The target is a bacterial VOC domain-containing protein.

Target sequence: MTQSFDTLLRQYENGTLTRRQLLGAMMALALPATAGAQADRTGIRARSLNHVNVGVSDVGRSETFYRNLLGLPARRYIVGDAYALDFPDGGLISLCPTEGGNCSLTAGNAVAGEIDHFGVGVENFDAERVASQLEDAGVEGVSQAGSTSVIVPDPDGLIVQLSAVTEQFEGTPPNRNC

Starting minibinder: SKEIEKKVKKKVKKMMKEIDKKMGGKNTPSVQLLKRVIKKMIREDPNISDLYLLMAINIFAKNQ

In silico complex, binder last:
Amino acid sequence: MTQSFDTLLRQYENGTLTRRQLLGAMMALALPATAGAQADRTGIRARSLNHVNVGVSDVGRSETFYRNLLGLPARRYIVGDAYALDFPDGGLISLCPTEGGNCSLTAGNAVAGEIDHFGVGVENFDAERVASQLEDAGVEGVSQAGSTSVIVPDPDGLIVQLSAVTEQFEGTPPNRNC
Amino acid sequence: SKEIEKKVKKKVKKMMKEIDKKMGGKNTPSVQLLKRVIKKMIREDPNISDLYLLMAINIFAKNQ
Repeated sequence: MTQSFDTLLRQYENGTLTRRQLLGAMMALALPATAGAQADRTGIRARSLNHVNVGVSDVGRSETFYRNLLGLPARRYIVGDAYALDFPDGGLISLCPTEGGNCSLTAGNAVAGEIDHFGVGVENFDAERVASQLEDAGVEGVSQAGSTSVIVPDPDGLIVQLSAVTEQFEGTPPNRNC
Repeated sequence: SKEIEKKVKKKVKKMMKEIDKKMGGKNTPSVQLLKRVIKKMIREDPNISDLYLLMAINIFAKNQ
């Protein structure tokens, strides 16, 4: 029996699908409609795994694990009230707290023990150009996050964040004295 | 709380405006269903990502 968007939306509404499952199912339904086109090459060249964003219930506890057992450096504040553990040779793990963060791209709150999304570093990144290249290639669900990244769901609804290879996602901590 | 209610109302208004924009103001039964589901998502999780909602809306709208 062929699924429709209405059917998928009702399945989410009745609890049969989670939000991630709904997005993935919508992508699967939409992709077959465009599958008859010639496979498109966008000109986008991925060069690195920039980061993996993981939901954590206690940033300090997670930091201690990675520092003491894996030798990563001390946490660095980044956008979304998250914290980066930088790899010396490039890439980072971003610790996205389940409380008080604005760093989940799949839900309002990160889920402890789950990967929220991952980042791909793109050669010669420009957010408007990359978004246009994806849209021109027929990619569904393309969104820009400011000038630093483009967000797309993969065919299963996993969120992929495209950025410059060197993007560090530096943020300014909130002013706690005001 | 009042702050949560205000946040929910603001996000619901924003997303309803985005749906209307993408659908050219059409209000079919399918669009009404989308609006109801988006409202449910926001009410259940007031901190839900705007980007997630926009991705779902864009996929729906492009394939109507």

Every structure and outcome here is a computed prediction, with no lab measurement behind it.

## Round 1: R36W+S49V+L54Q

The predicted outcome of R36W+S49V+L54Q is a much less stable complex. In the starting design, our first template, binder R36 forms a salt bridge with target E13, though it also sits near the like-charged target R10. Tryptophan cannot keep that bridge. Binder S49 rests against target L105, and L54 has no steady partner. The variant has no reliable pose, so its new contacts are unknown.

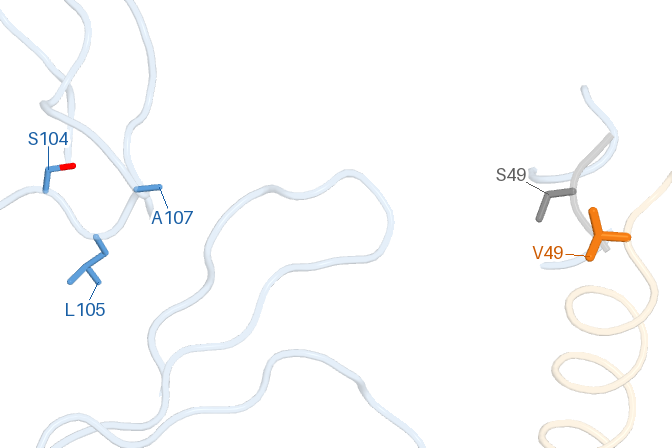
S49V near target S104, L105 and A107, with the old side chain gray, the new one orange and target residues blue. In every panel, a dashed line is a polar contact in that particular model; the text follows the consensus of the predictions, so the two can differ.

## Round 2: L34W+K40Y+D45N+M55E

The complex with L34W+K40Y+D45N+M55E is predicted to be far looser than the template's, with no trustworthy placement. M55E puts a charge where methionine meets the target's hydrophobic L23, I151, P153 and I159, which is probably costly. D45N also removes the charge that pairs with target R19, while the other replacements put bulky rings where the binder meets target L9, Y12 and E13.

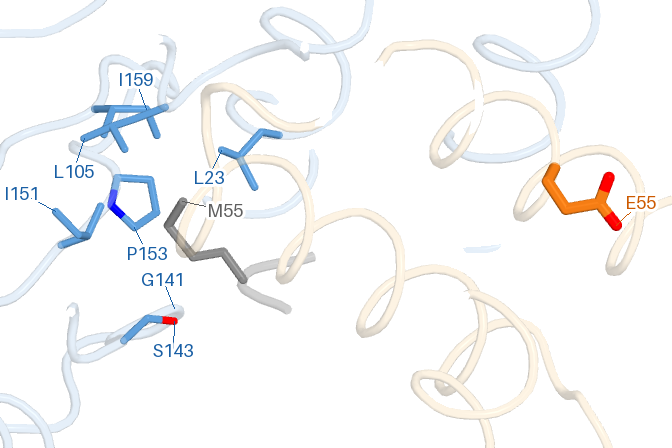
M55E, laid onto the earlier design's pose, near target L23, I151, P153 and I159.

## Round 3: N47L+I48D+S49F+I59H

With N47L+I48D+S49F+I59H in place, predicted binding falls. The template's loop residues 47, 48 and 49 touch target G108, R19 and L105, respectively, and its I59 lies against target F5, M26 and M27. Histidine seems a poor match for that greasy patch, but the pose is too uncertain to separate its effect from the loop's.

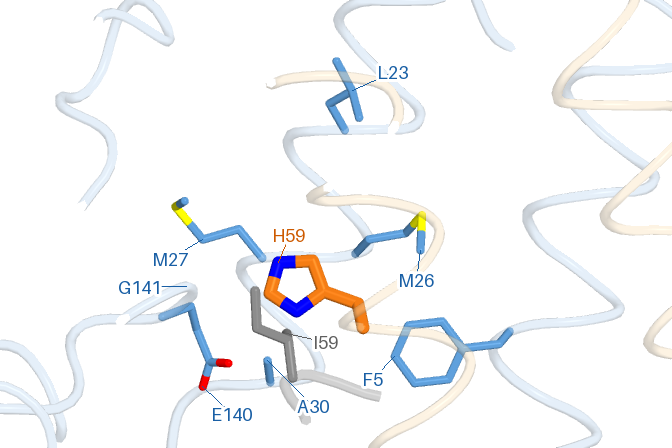
I59H near target F5, M26, M27 and E140.

## Round 4: A56V

After A56V, the binder is expected to show a gain in affinity over the template. Alanine in the binder's third helix only grazes target L23 and M26, whereas valine makes proper contact with M26. The extra methyl groups probably fill a small hydrophobic gap. Elsewhere, binder L51 gains contact with target L105, and binder K40 loses target Y12. This variant becomes the template.

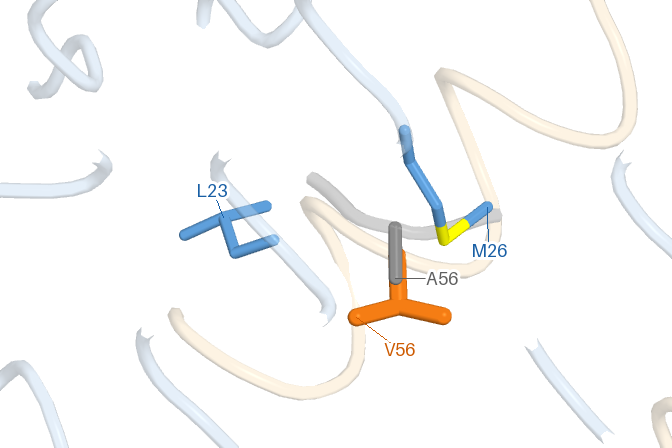
A56V beside target L23 and M26.

## Round 5: D45E+L51S+M55I

What D45E+L51S+M55I does, in the prediction, is boost binding. Binder residue 45 gives up its salt bridge with target R19 and reaches N109 instead. S51 only brushes target L105 and I151, which leucine contacted fully. I55 keeps target I151 and P153 but loses methionine's reach to L23 and I159.

Those losses hardly explain a gain. The benefit may come from how the binder settles: its E44 now hydrogen bonds to target Y12, K40 regains that tyrosine, and I48 meets target G108. All three replacements go into the template.

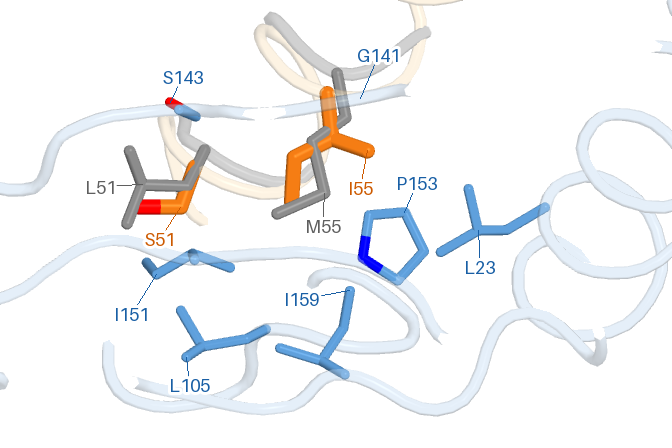
M55I+L51S near target L23, L105, I151 and P153.

## Round 6: L34F+E45D+V56T+N63H

After L34F+E45D+V56T+N63H, the binder likely binds much more loosely. Binder F34 still touches target L9, and D45 recovers the bridge to target R19. T56 still meets target M26, but brings a hydroxyl to a nonpolar contact. H63 adds target A30 while dropping the hydrogen bond to E140. The binder's loop also loses S49's hydrogen bonds to the backbone of target S104 and G108, which may matter more than the restored salt bridge.

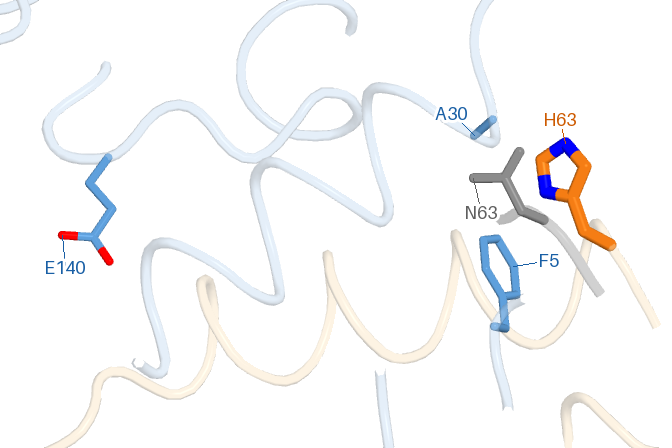
N63H near target F5, A30 and E140.

## Round 7: S30K+M41W+I48P+S49L

The computed outcome of S30K+M41W+I48P+S49L is strong destabilization. Binder K30 turns a hydrogen bond with target D6 into a salt bridge, and W41 adds target L22 to methionine's partners, Y12 and R19. But P48 lets go of target R19 and G108, and L49 trades serine's hydrogen bonds for contact with target L105. Binder E44 and Y52 lose hydrogen bonds too. My reading is that the added contacts cannot make up for disturbing the loop and its neighbors.

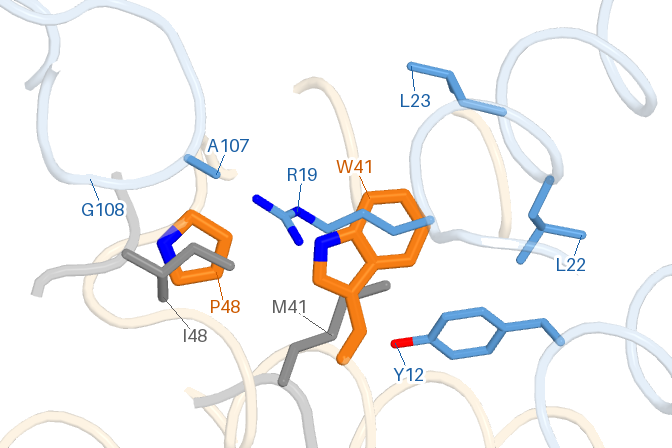
M41W+I48P near target Y12, R19, L22 and G108.

## Round 8: R36Y+K40R+I55V

The complex bearing R36Y+K40R+I55V is likely far looser than with the template, and no convincing pose emerges. Tyrosine at binder position 36 cannot form the salt bridge to target E13. R40 keeps its charge but changes shape beside target Y12 and E13, and V55 offers less side chain to target I151 and P153. Any of these could contribute.

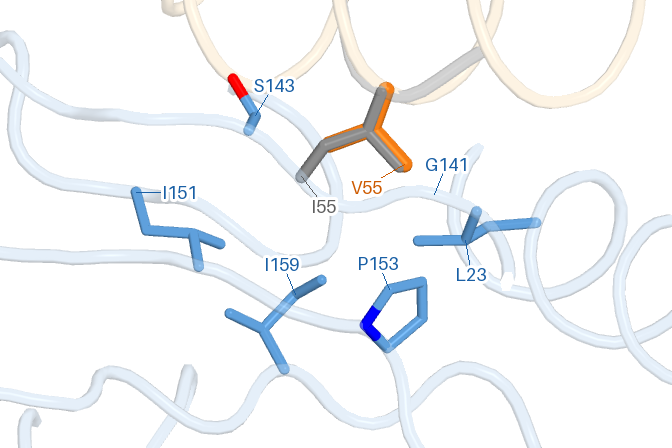
I55V, laid onto the earlier design's pose, near target L23, I151 and P153.

## Round 9: V12T+R36K+L54N+N63H

With V12T+R36K+L54N+N63H in place, predicted binding rises. Binder K36 keeps the salt bridge to target E13 and also lies against that residue. H63 retains asparagine's contact with target F5 and hydrogen bond to E140, and its ring now rests on target A30 and E140. Binder T12 has no steady partner, and N54, like the leucine before it, only skims target S143. In the binder's loop, S49 shifts its hydrogen bond from target S104 to the L105 backbone.

N63H is also part of round 6, where the E140 hydrogen bond is lost, so its value may depend on context. All four replacements are carried forward.

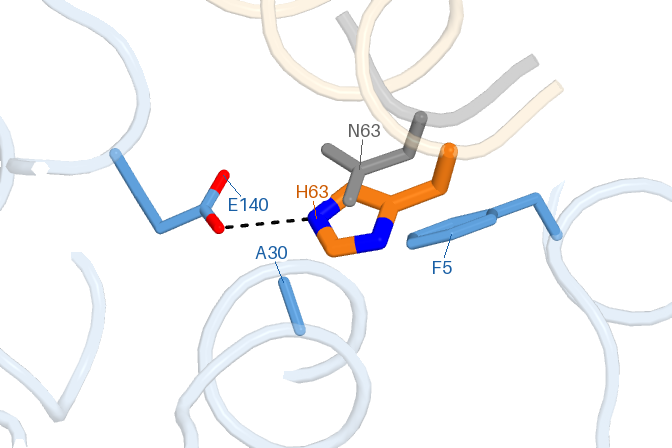
N63H beside target F5, A30 and E140.

## Round 10: I55P

After I55P, the binder is expected to lose affinity relative to the template. Here binder I55 touches target L23, G141, I151 and P153, and proline keeps only G141 and P153. Proline also lacks the backbone NH that a helix uses for hydrogen bonding, so poorer filling and helix strain are both plausible causes. Binder S49 loses its bond to target L105 as well.

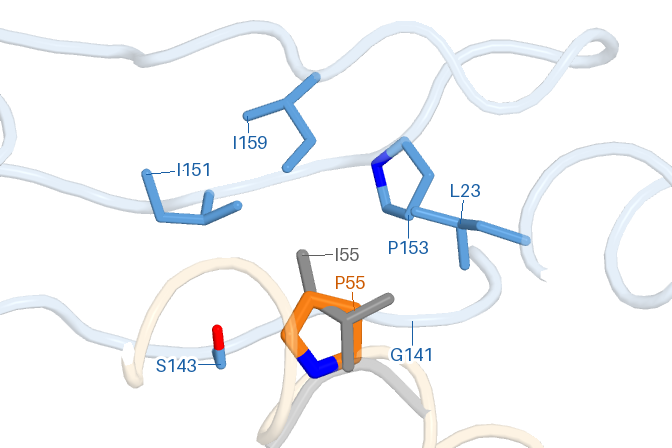
I55P near target L23, G141, I151 and P153.

## Round 11: P46Y

What P46Y does, according to the prediction, is reduce binding. Neither residue at this position in the binder's loop has a steady target contact, and the only change elsewhere is that binder I59 picks up target E140. The contacts don't explain the result. Proline may help hold the loop in a shape that suits the target.

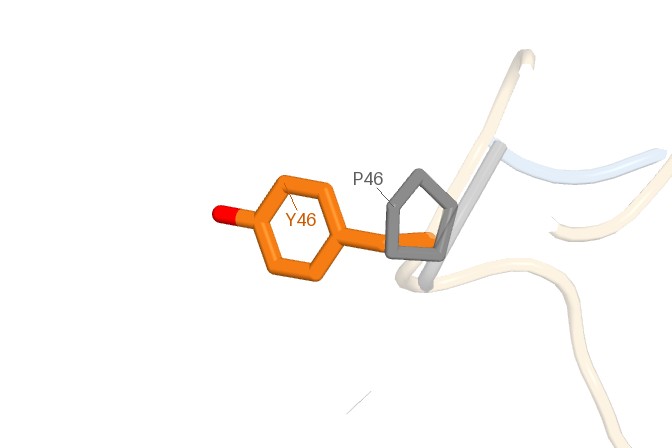
P46Y, with no target residue close enough to be drawn.

## Round 12: K7A+L34F+I55W+I59H

After K7A+L34F+I55W+I59H, the binder likely binds far more loosely, and it cannot be placed with confidence. Binder K7 has no steady contact to lose, but the other replacements all alter hydrophobic ones. F34 adds bulk by target L9, W55 may be too large for the site around target I151 and P153, and H59 again brings polarity to target F5, M26 and M27.

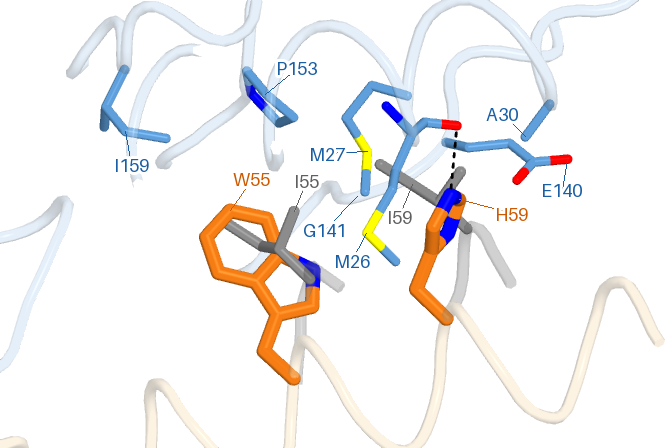
I59H+I55W near target M26, M27, P153 and I159.

## Round 13: S30E+E45I+N54T+K62P

The predicted outcome of S30E+E45I+N54T+K62P is a severely destabilized complex with no dependable pose. E30 puts a negative charge where serine hydrogen bonds to the target's acidic D6. I45 cannot make glutamate's hydrogen bond to target N109. P62 removes a salt bridge to target E140 and a hydrogen bond to the G138 backbone, and may distort the binder's helix. Binder position 54 has little contact to lose.

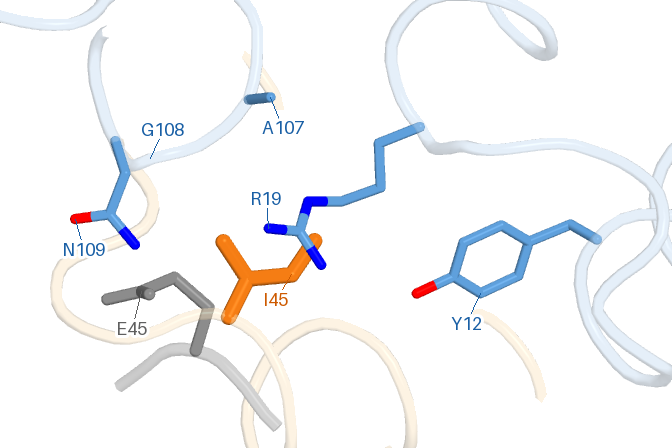
E45I, laid onto the earlier design's pose, near target R19, G108 and N109.

## Round 14: S30A+E45K+S51T+K62A

The complex with S30A+E45K+S51T+K62A is expected to be much looser than the template's, and its pose is again unresolved. The alanines remove the side chains that bond to target D6 and E140 at opposite ends of the interface. Binder K45 places a positive charge near target R19, where repulsion is plausible, and T51 adds a branch next to target I151.

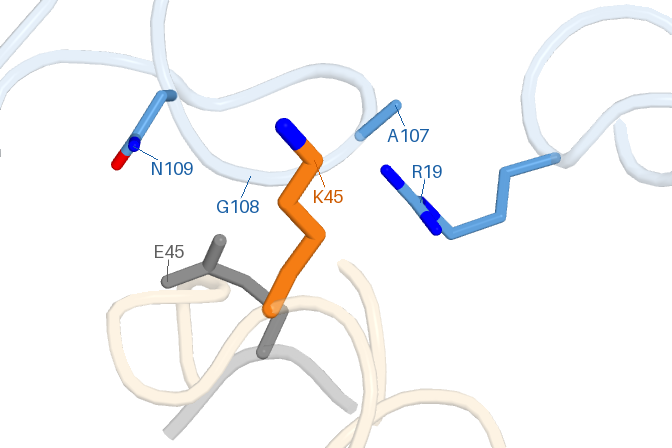
E45K near target R19, G108 and N109.

## Round 15: K7R+K11I+I55T

With K7R+K11I+I55T in place, computed binding falls sharply. Binder positions 7 and 11, in the first helix, have no steady target contact before or after. T55 keeps target L23, G141 and P153 and even hydrogen bonds to the G141 backbone, but it loses I151. Binder S49's bond to target L105 goes too. I suspect a polar group is a poor trade for hydrophobic filling here, though the first-helix replacements could act indirectly.

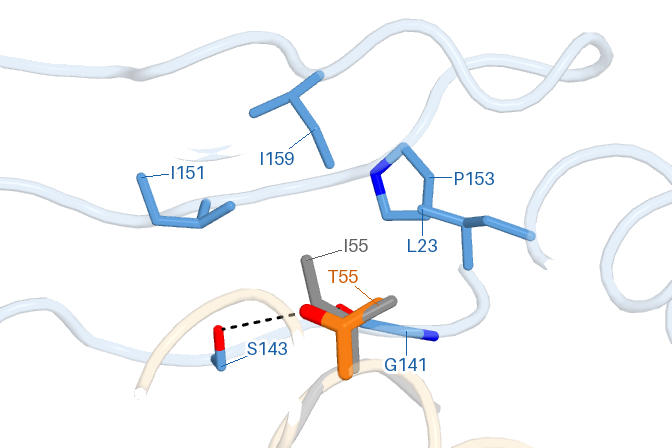
I55T near target L23, G141, I151 and P153.

## Round 16: L33D+D50S+K62R

After L33D+D50S+K62R, the binder is predicted to show a large loss in affinity, with no credible pose. The template's L33 nestles against target D6, L9 and R10. Aspartate there would sacrifice hydrophobic contact and sit near the like-charged D6, making it the leading suspect. Binder D50 has no steady partner, and R62 keeps the charge that pairs with target E140.

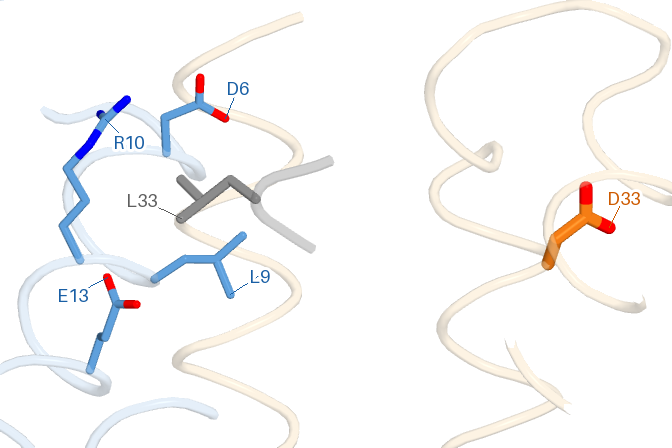
L33D, laid onto the earlier design's pose, near target D6, L9, R10 and E13.

## Round 17: L33H+D50Y+K62N

What L33H+D50Y+K62N is expected to do is reduce binding. Binder H33 keeps leucine's partners and adds hydrogen bonds to target D6 and E13, while Y50 makes no steady contact. N62 hydrogen bonds to target E140 but gives up lysine's salt bridge and its bond to target G138. Binder K40 also loses target Y12. The new hydrogen bonds apparently fail to cover these losses.

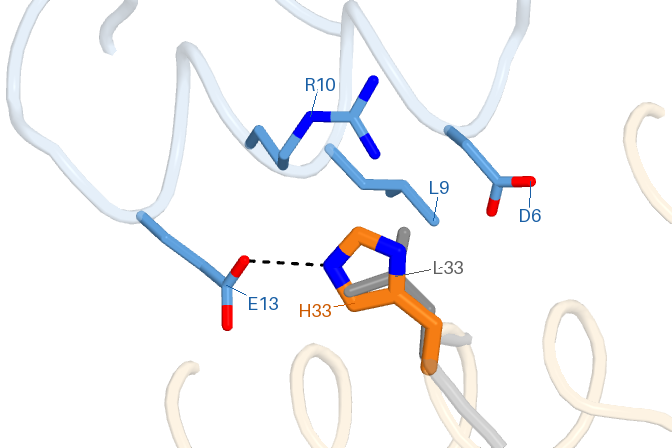
L33H near target D6, L9, R10 and E13.

## The final design

The best design is the round 9 template, predicted to bind far better than the start and with a confidently modelled interface. It carries V12T+R36K+D45E+L51S+L54N+M55I+A56V+N63H.

Final sequence: SKEIEKKVKKKTKKMMKEIDKKMGGKNTPSVQLLKKVIKKMIREEPNISDSYLNIVINIFAKHQ

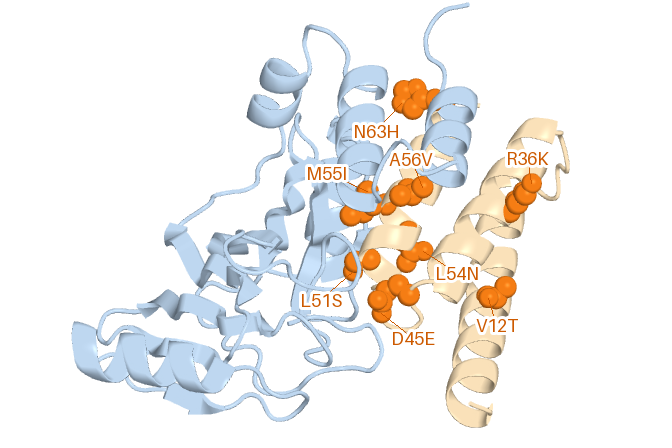
The whole final complex, with the target pale blue, the binder pale orange and side chains that differ from the start as orange spheres.

## What the target wants

The predictions favor medium-sized hydrophobic side chains on the binder's third helix: I55 against target L23, I151 and P153, V56 against M26, and I59 against F5, M26 and M27. On the binder's second helix, L33, L34 and V37 cover target L9, and M41 meets target Y12 and R19. Valine at 56 has the clearest support, because it is the only gain tested alone.

Around that core, they favor lysines at binder positions 36 and 62 facing target E13 and E140, and hydrogen bonds from binder S30 to target D6, E44 to Y12, Y52 to the R19 backbone and H63 to E140. In the binder's loop they favor proline at 46, with E45 bonding to target N109 and a small, polar S49 bonding to the target's backbone.

They disfavor proline at binder position 55 and tyrosine at 46, each tested alone. With less certainty, since these replacements come in groups, avoid polar or charged side chains at 33, 55, 56 and 59, aromatic rings at 34, 36 and 55, hydrophobic residues at 49, and removing the positive charge at 62.